Student: The target is the transcription regulator AsnC/Lrp ligand binding domain-containing protein.

Target sequence: MLAFVHIEVTQGNLDEVGDALASVPEIVEAFSTTGGGDLLARVVARDNAHLEDVVQKLISLPGVVRTRTEVALRERVPHRLLPLVEAVGRAARR

Starting nanobody, numbered sequentially along the chain: QVQLQESGGGLVQSGGSLRLSCAASRNISDFSLMGWYRQAPGNQRELVASISKSGKPEYVDSVKGRFTISRDIAENTVYLQMNSLNPEDTAVYYCKGILHRGSDYLAYWGKGTQVTVSS

The two are predicted to dock like this:
């Protein structure tokens, strides 16, 4: 199952928390973000119990003050690059 | 809001013992996890011990066999019994509680209590 975890950190701890995310194998990618959250992580887990274990690891990090988890339901558009490559190719032609 | 208040810190000689208490302003059985962290000067705050909602304790290797985390649900208090203390245990000790609300986890910290272990 796939989820998106928004992570809020204390001031001055963004880099350290961000680096610590690399040690969590269930995080397949993560980003610093603008807006209301500090980090956004894409998490892959076997089931709800496994996802909860991952979220517990994240909230246990010293610089983390809040997590918010959104579980992905139906995949609407799969991860892909070819349509973008084609669109850029068309725009570059005269 | 949630308030956590540590007590029981102080000065102790090497080999001595201290018991830290963390009193919570709400029912501690509501926390998905409670724990003790410590921070020595110039270092980052690090986990020492935690206790799950079901009461299962976990410890970092450096304190296993010396420290015991426990709780008293009736008194809304989590304890850290620290035995065989050495100067490397000198730090400010913080209580942390984690609440689960819907899709959110929220961390709450106490203000800390100083533990100083003299040689």
């Amino acid at each position: 199952m796939l989820a998106f975890v928004h992570i809020e950190v204390t001031q001055g701890n963004l880099d350290e928390v961000g680096d610590a995310l690399a040690s969590v194998p269930e995080i397949v990618e993560a980003f610093s973000t603008t807006g209301g959250g500090d980090l956004l992580a894409r998490v892959v887990a076997r089931d709800n119990a496994h996802l909860e274990d991952v979220v517990q690891k994240l909230i246990s990090l010293p610089g983390v003050v809040r997590t918010r988890t959104e579980v992905a339901l139906r995949e609407r558009v799969p991860h892909r690059l070819l349509p973008l490559v084609e669109a850029v190719g068309r725009a570059a032609r005269r | 809001q949630v308030q956590l208040q540590e007590s029981g810190g102080g000065l102790v000689q090497s080999g001595g013992s201290l018991r830290l208490s963390c009193a919570a302003s709400r029912n501690i059985s509501d926390f998905s996890l409670m724990g003790w962290y410590r921070q020595a000067p110039g270092n980052q705050r690090e986990l020492v011990a935690s206790i799950s909602k079901s009461g299962k304790p976990e410890y970092v290797d450096s304190v296993k066999g010396r420290f015991t985390i426990s709780r008293d649900i009736a008194e809304n208090t989590v304890y850290l019994q620290m035995n065989s203390l050495n100067p490397e245990d000198t730090a400010v000790y913080y209580c942390k509680g984690i609440l689960h609300r819907g899709s959110d986890y929220l961390a709450y910290w106490g203000k800390g209590t100083q533990v100083t272990v003299s040689s």

Tutor: Every structure here, and every gain, loss or tie, is computed rather than measured.

Student: The first trial changes the nanobody's lysine 96 to leucine and tyrosine 105 to threonine, both in CDR3. What happens?

Tutor: It ranks worse than the starting design, our baseline. Lys96 hydrogen-bonds to the target's backbone at Ile59 and Ser60. Tyr105 hydrogen-bonds to target Glu52, rests against Val55, Gln56 and Ile59, and pairs backbones with Thr67. The variant cannot be placed reliably, and either substitution could be responsible.

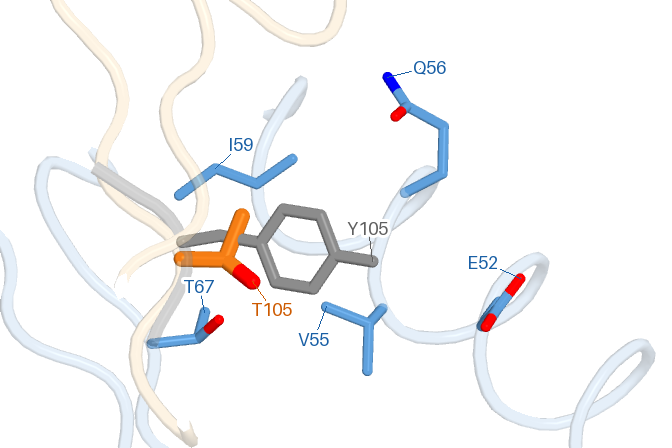
Tyrosine 105 to threonine near target Glu52, Val55 and Ile59, with the old side chain gray, the new orange and target residues blue. Throughout, dashed lines are the polar contacts of just the one model drawn; the discussion ignores those that don't recur across predictions.

Student: What about isoleucine 98 to threonine with serine 103 to glycine, also in CDR3?

Tutor: This pair ranks worse. Ile98 sits against target Ile59, while Ser103 shares a backbone hydrogen bond with target Thr69. The variant's placement is uncertain; a more polar contact or a floppier loop might be the cause.

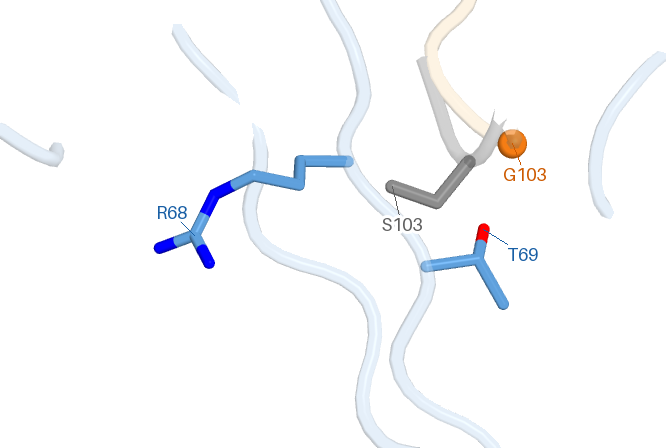
Serine 103 to glycine beside target Arg68 and Thr69.

Student: And serine 32 to histidine in CDR1, with alanine 107 to serine in CDR3?

Tutor: The ranking hardly moves. His32 hydrogen-bonds to target Gln56, where serine had no lasting contact. Ser107, like alanine, nestles against target Ile59 and Val65 and bonds to Val65's backbone, so another small residue seems to fit.

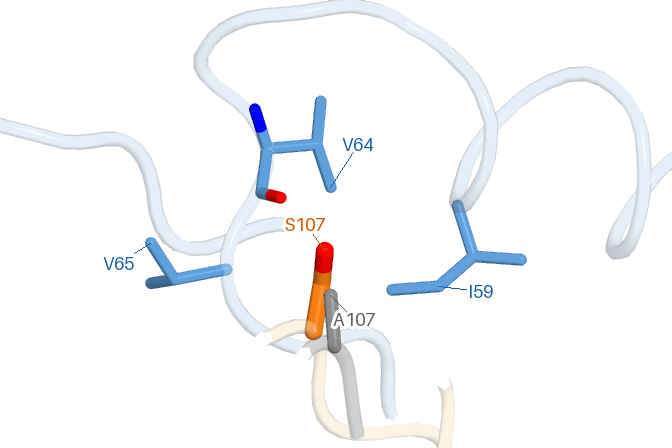
Alanine 107 to serine near target Ile59, Val64 and Val65.

Student: How about serine 32 to tyrosine with tyrosine 105 to phenylalanine?

Tutor: They rank about level with the baseline. Phe105 keeps target Val55, Ile59 and the Thr67 backbone bond, but loses Glu52 and Gln56. Tyr32 hydrogen-bonds to both of those, so one substitution may offset the other.

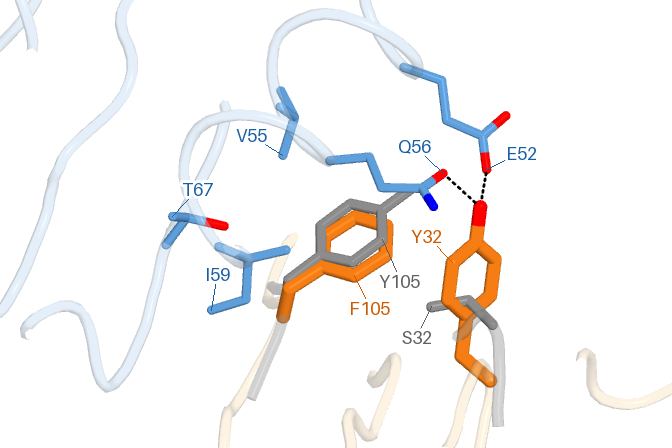
Serine 32 to tyrosine and tyrosine 105 to phenylalanine around target Glu52, Gln56 and Ile59.

Student: What does alanine 107 to proline do?

Tutor: It ranks worse, with no dependable placement on the target. Proline lacks a backbone NH, which probably disrupts the pairing alanine makes with target Val65.

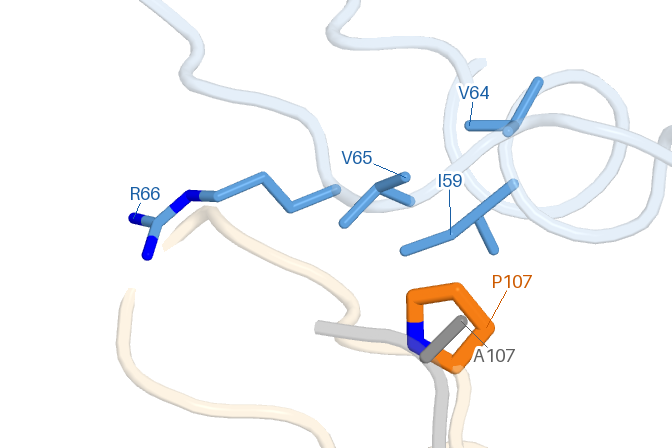
Alanine 107 to proline beside target Ile59 and Val65.

Student: And serine 32 to arginine?

Tutor: The rank is essentially unchanged. Arg32 gains a salt bridge to target Glu52 and leans on Gln56. Perhaps the cost of ordering and desolvating this flexible side chain cancels the benefit.

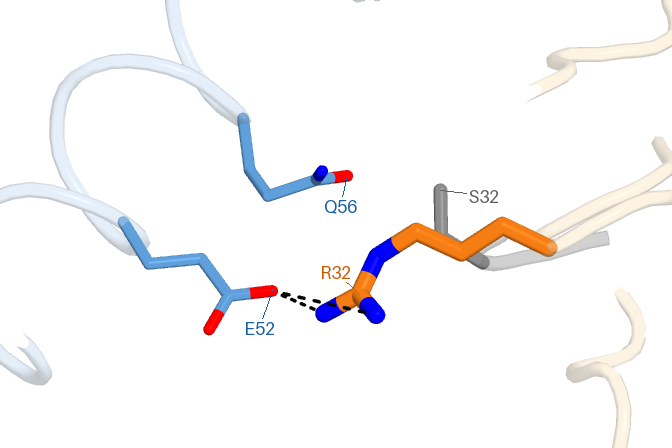
Serine 32 to arginine near target Glu52 and Gln56.

Student: What about alanine 107 to aspartate?

Tutor: That ranks worse, and the model cannot settle on a binding arrangement. Alanine's methyl lies against target Ile59 and Val65, a nonpolar spot that apparently tolerates serine but not a charge.

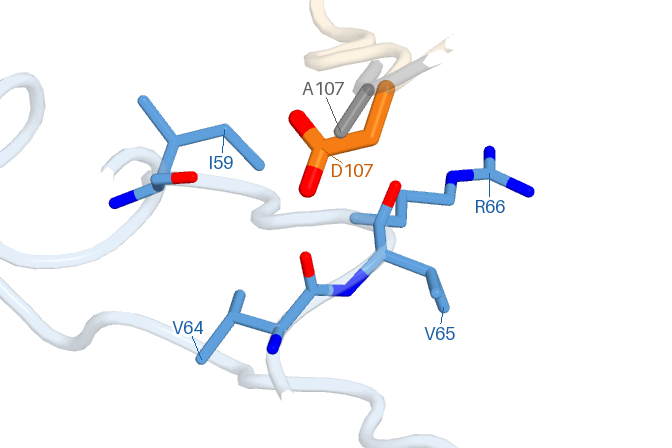
Alanine 107 to aspartate, laid onto the earlier design's pose, near target Ile59 and Val65.

Student: How does isoleucine 98 to arginine fare?

Tutor: Worse than the baseline, and its position on the target is unclear. A long, charged side chain is probably a poor replacement for isoleucine's hydrophobic contact with target Ile59.

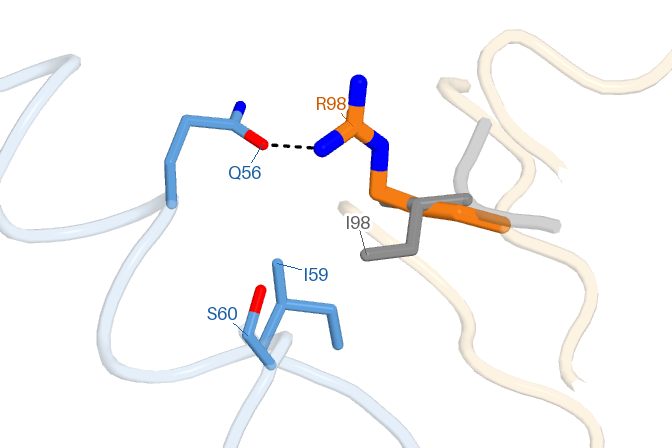
Isoleucine 98 to arginine near target Gln56, Ile59 and Ser60.

Student: And tyrosine 105 to valine?

Tutor: Valine ranks worse, and no trustworthy complex emerges. It is likely too short to cover target Val55 and Ile59 as the ring does, and its side chain cannot hydrogen-bond to Glu52.

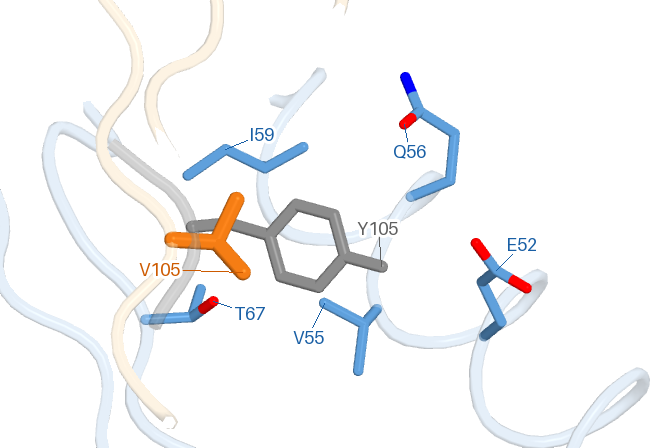
Tyrosine 105 to valine facing target Glu52, Val55 and Ile59.

Student: What happens with serine 32 to alanine?

Tutor: It roughly ties. Neither residue holds a contact with the target, so the serine hydroxyl appears dispensable.

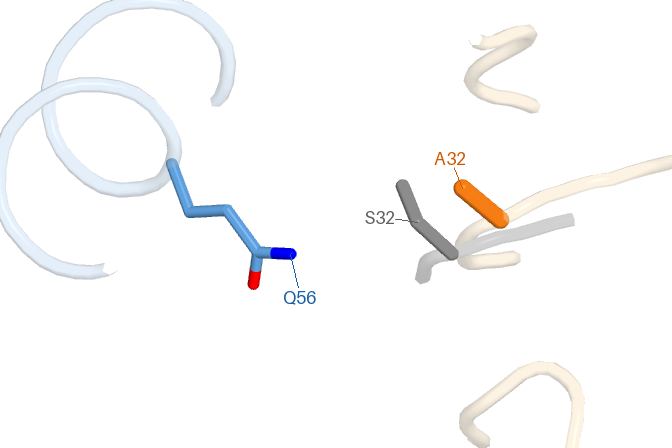
Serine 32 to alanine near target Gln56.

Student: And histidine 100 to aspartate, in CDR3?

Tutor: There is no real change in rank. His100 only grazes target Glu52, and Asp100 makes no lasting contact, so there seems little to lose.

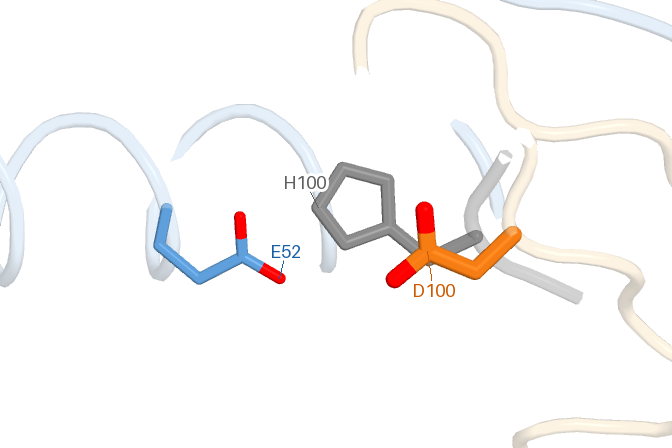
Histidine 100 to aspartate near target Glu52.

Student: What about leucine 33 to glutamine, in CDR1?

Tutor: This ranks better and becomes the baseline. Leucine has no consistent contact, while Gln33 just brushes target Ser60. A polar group may suit that surface, but so faint a contact explains little.

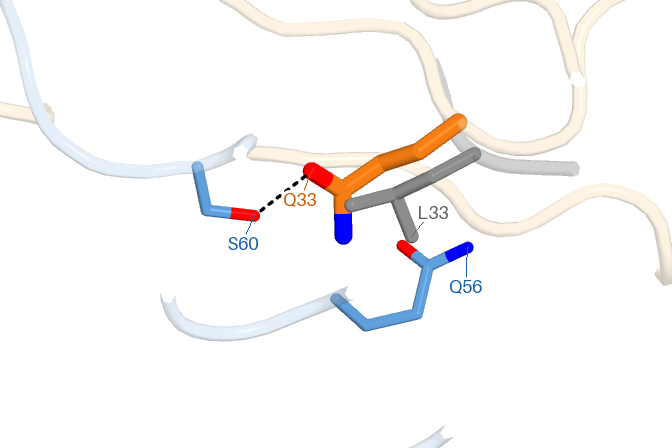
Leucine 33 to glutamine near target Gln56 and Ser60.

Student: And aspartate 104 to glutamate, in CDR3?

Tutor: Glutamate ranks better, so it joins Gln33 in the baseline. Both acids form a salt bridge with target Arg66 and lie against Arg68. Elsewhere, the nanobody's framework Gln44 stops packing against target Glu16. Extra reach may ease the salt bridge's geometry, though the contacts show no clear reason.

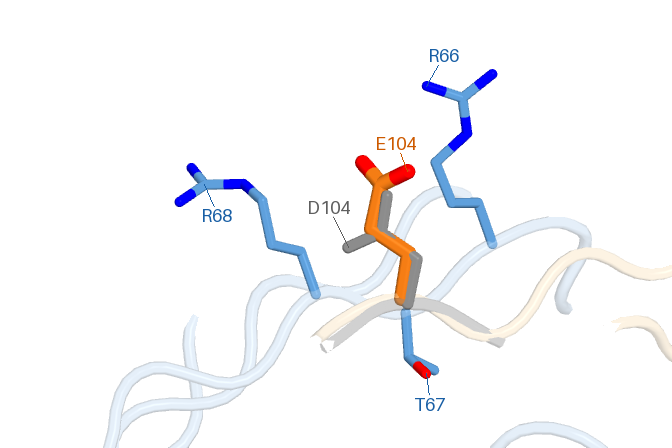
Aspartate 104 to glutamate beside target Arg66 and Arg68.

Student: How does tyrosine 105 to lysine compare?

Tutor: It ranks worse. Lys105 forms a salt bridge with target Glu52 and retains Val55, Ile59 and the Thr67 backbone bond. But it loses Gln56, which tyrosine both touches and hydrogen-bonds to in this baseline. Charge apparently cannot replace a broad ring with a hydroxyl.

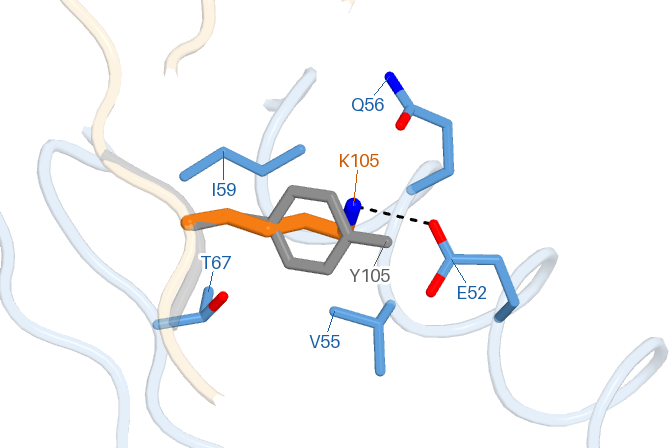
Tyrosine 105 to lysine near target Glu52, Gln56 and Ile59.

Student: What about glutamine 33 to tryptophan with isoleucine 98 to valine?

Tutor: Together they rank far better, and both enter the baseline. Gln33 only skims target Gln56 and Ser60, whereas Trp33 hydrogen-bonds to Gln56 and rests on Ser60. Val98 preserves the contact with target Ile59, and the nanobody's Tyr105 now also presses against target Glu52. The smaller valine might make room for the indole, but neither substitution can be credited alone.

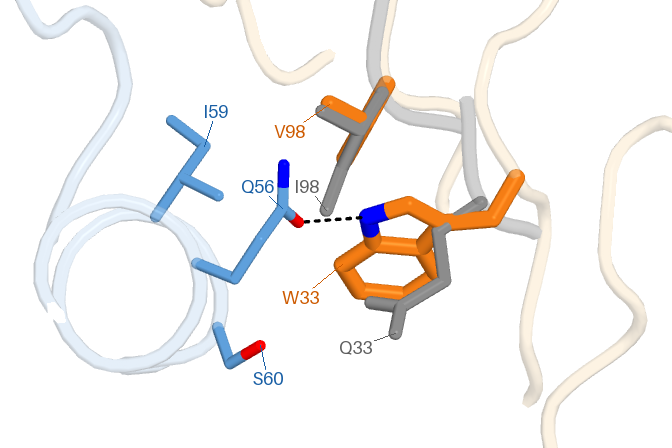
Glutamine 33 to tryptophan and isoleucine 98 to valine along target Gln56, Ile59 and Ser60.

Student: And serine 103 to tryptophan with tyrosine 105 to lysine?

Tutor: The combination ranks worse. Trp103 keeps the backbone bond to target Thr69 and adds packing against Thr69 and Val71. Lys105 again forms a salt bridge with target Glu52 but gives up Gln56, and the nanobody's Trp33 now touches Gln56 without hydrogen-bonding. Given its earlier result, lysine is a plausible contributor.

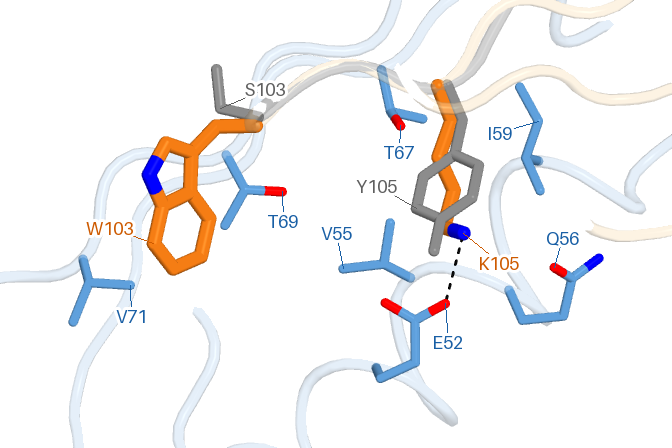
Serine 103 to tryptophan and tyrosine 105 to lysine near target Glu52, Gln56, Thr69 and Val71.

Student: What if serine 103 to tryptophan comes with serine 52 to tyrosine, in CDR2?

Tutor: That also ranks worse. The nanobody's position 52 stays out of regular contact either way. Trp103 keeps its backbone bond and spreads over target Leu51, Glu52, Val55, Thr69 and Val71, while the nanobody's Tyr105 loses target Gln56 and its packing against Glu52. The bulky indole may crowd Tyr105, although an effect of Tyr52 cannot be excluded.

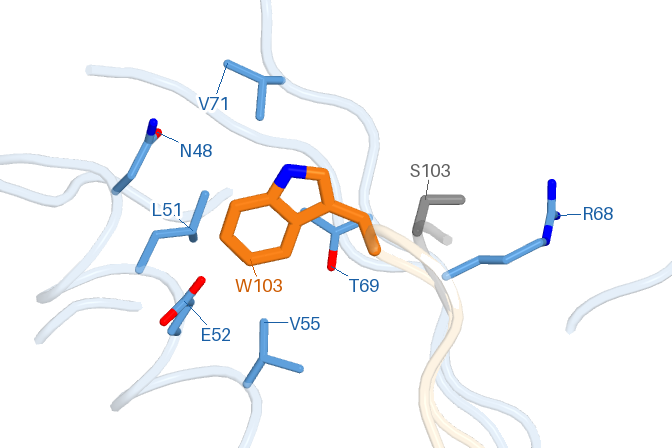
Serine 103 to tryptophan near target Leu51, Glu52, Val55, Thr69 and Val71.

Student: And tyrosine 105 to phenylalanine by itself?

Tutor: It ranks far worse. The ring keeps target Val55 and Ile59, and the Thr67 backbone bond survives, but the contacts with Glu52 and Gln56 vanish. The nanobody's Trp33 also loses its hydrogen bond to target Gln56. The hydroxyl seems to organize this polar network. The earlier tie involved a different baseline, with Tyr32 possibly standing in for it.

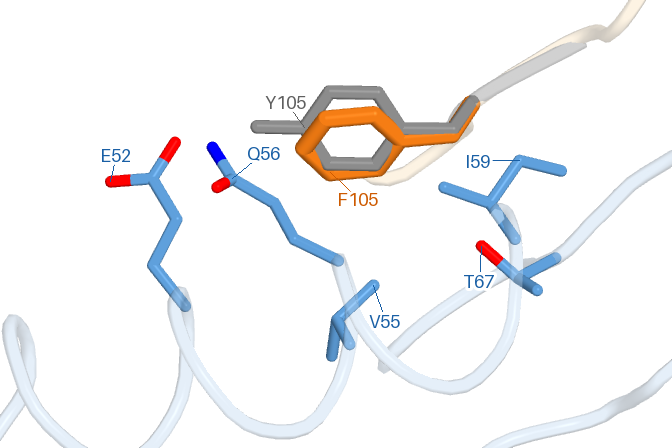
Tyrosine 105 to phenylalanine near target Glu52, Val55, Gln56 and Ile59.

Student: Which design is best overall?

Tutor: The one carrying leucine 33 to tryptophan, isoleucine 98 to valine and aspartate 104 to glutamate. It ranks far better than the start, with a moderately confident predicted interface.

Final sequence: QVQLQESGGGLVQSGGSLRLSCAASRNISDFSWMGWYRQAPGNQRELVASISKSGKPEYVDSVKGRFTISRDIAENTVYLQMNSLNPEDTAVYYCKGVLHRGSEYLAYWGKGTQVTVSS

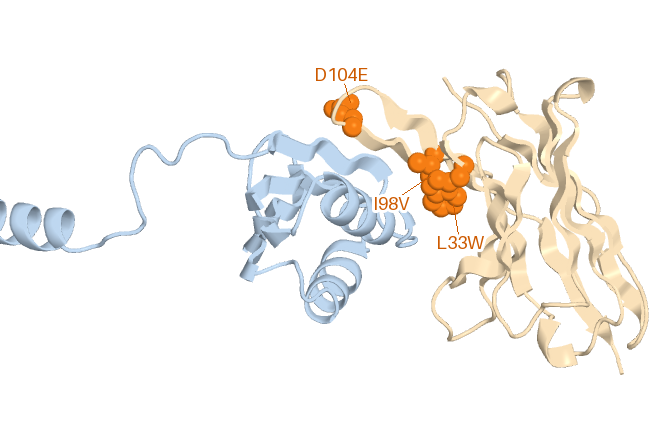
The final complex, target pale blue and nanobody pale orange, with side chains that differ from the start as orange spheres.

Student: So what does this target want from a binder?

Tutor: The predictions favor a CDR3 whose backbone pairs with the target strand at Val65, Thr67 and Thr69, through nanobody positions 107, 105 and 103. They favor tyrosine at 105, its ring covering the target helix at Val55 and Ile59 and its hydroxyl reaching Glu52 and Gln56. They also favor a small, uncharged residue at 107, glutamate at 104 facing target Arg66, and Trp33 together with Val98 along target Gln56, Ser60 and Ile59.

Around that core, the nanobody's Lys96 and Tyr37 bond to the target backbone at Ile59 and Ser60. Its Arg45 and Trp109 lie against target Pro62, Leu106 against Arg66, and Gln44 against Glu16, though none of these was varied alone.

The predictions argue against replacing Tyr105, against proline or aspartate at 107, and against arginine at 98. Tryptophan at 103 looks unpromising, though it only appears in pairs. Added contacts are not enough: those from position 32 bring no net gain, and those from Trp103 come with losses around target Gln56.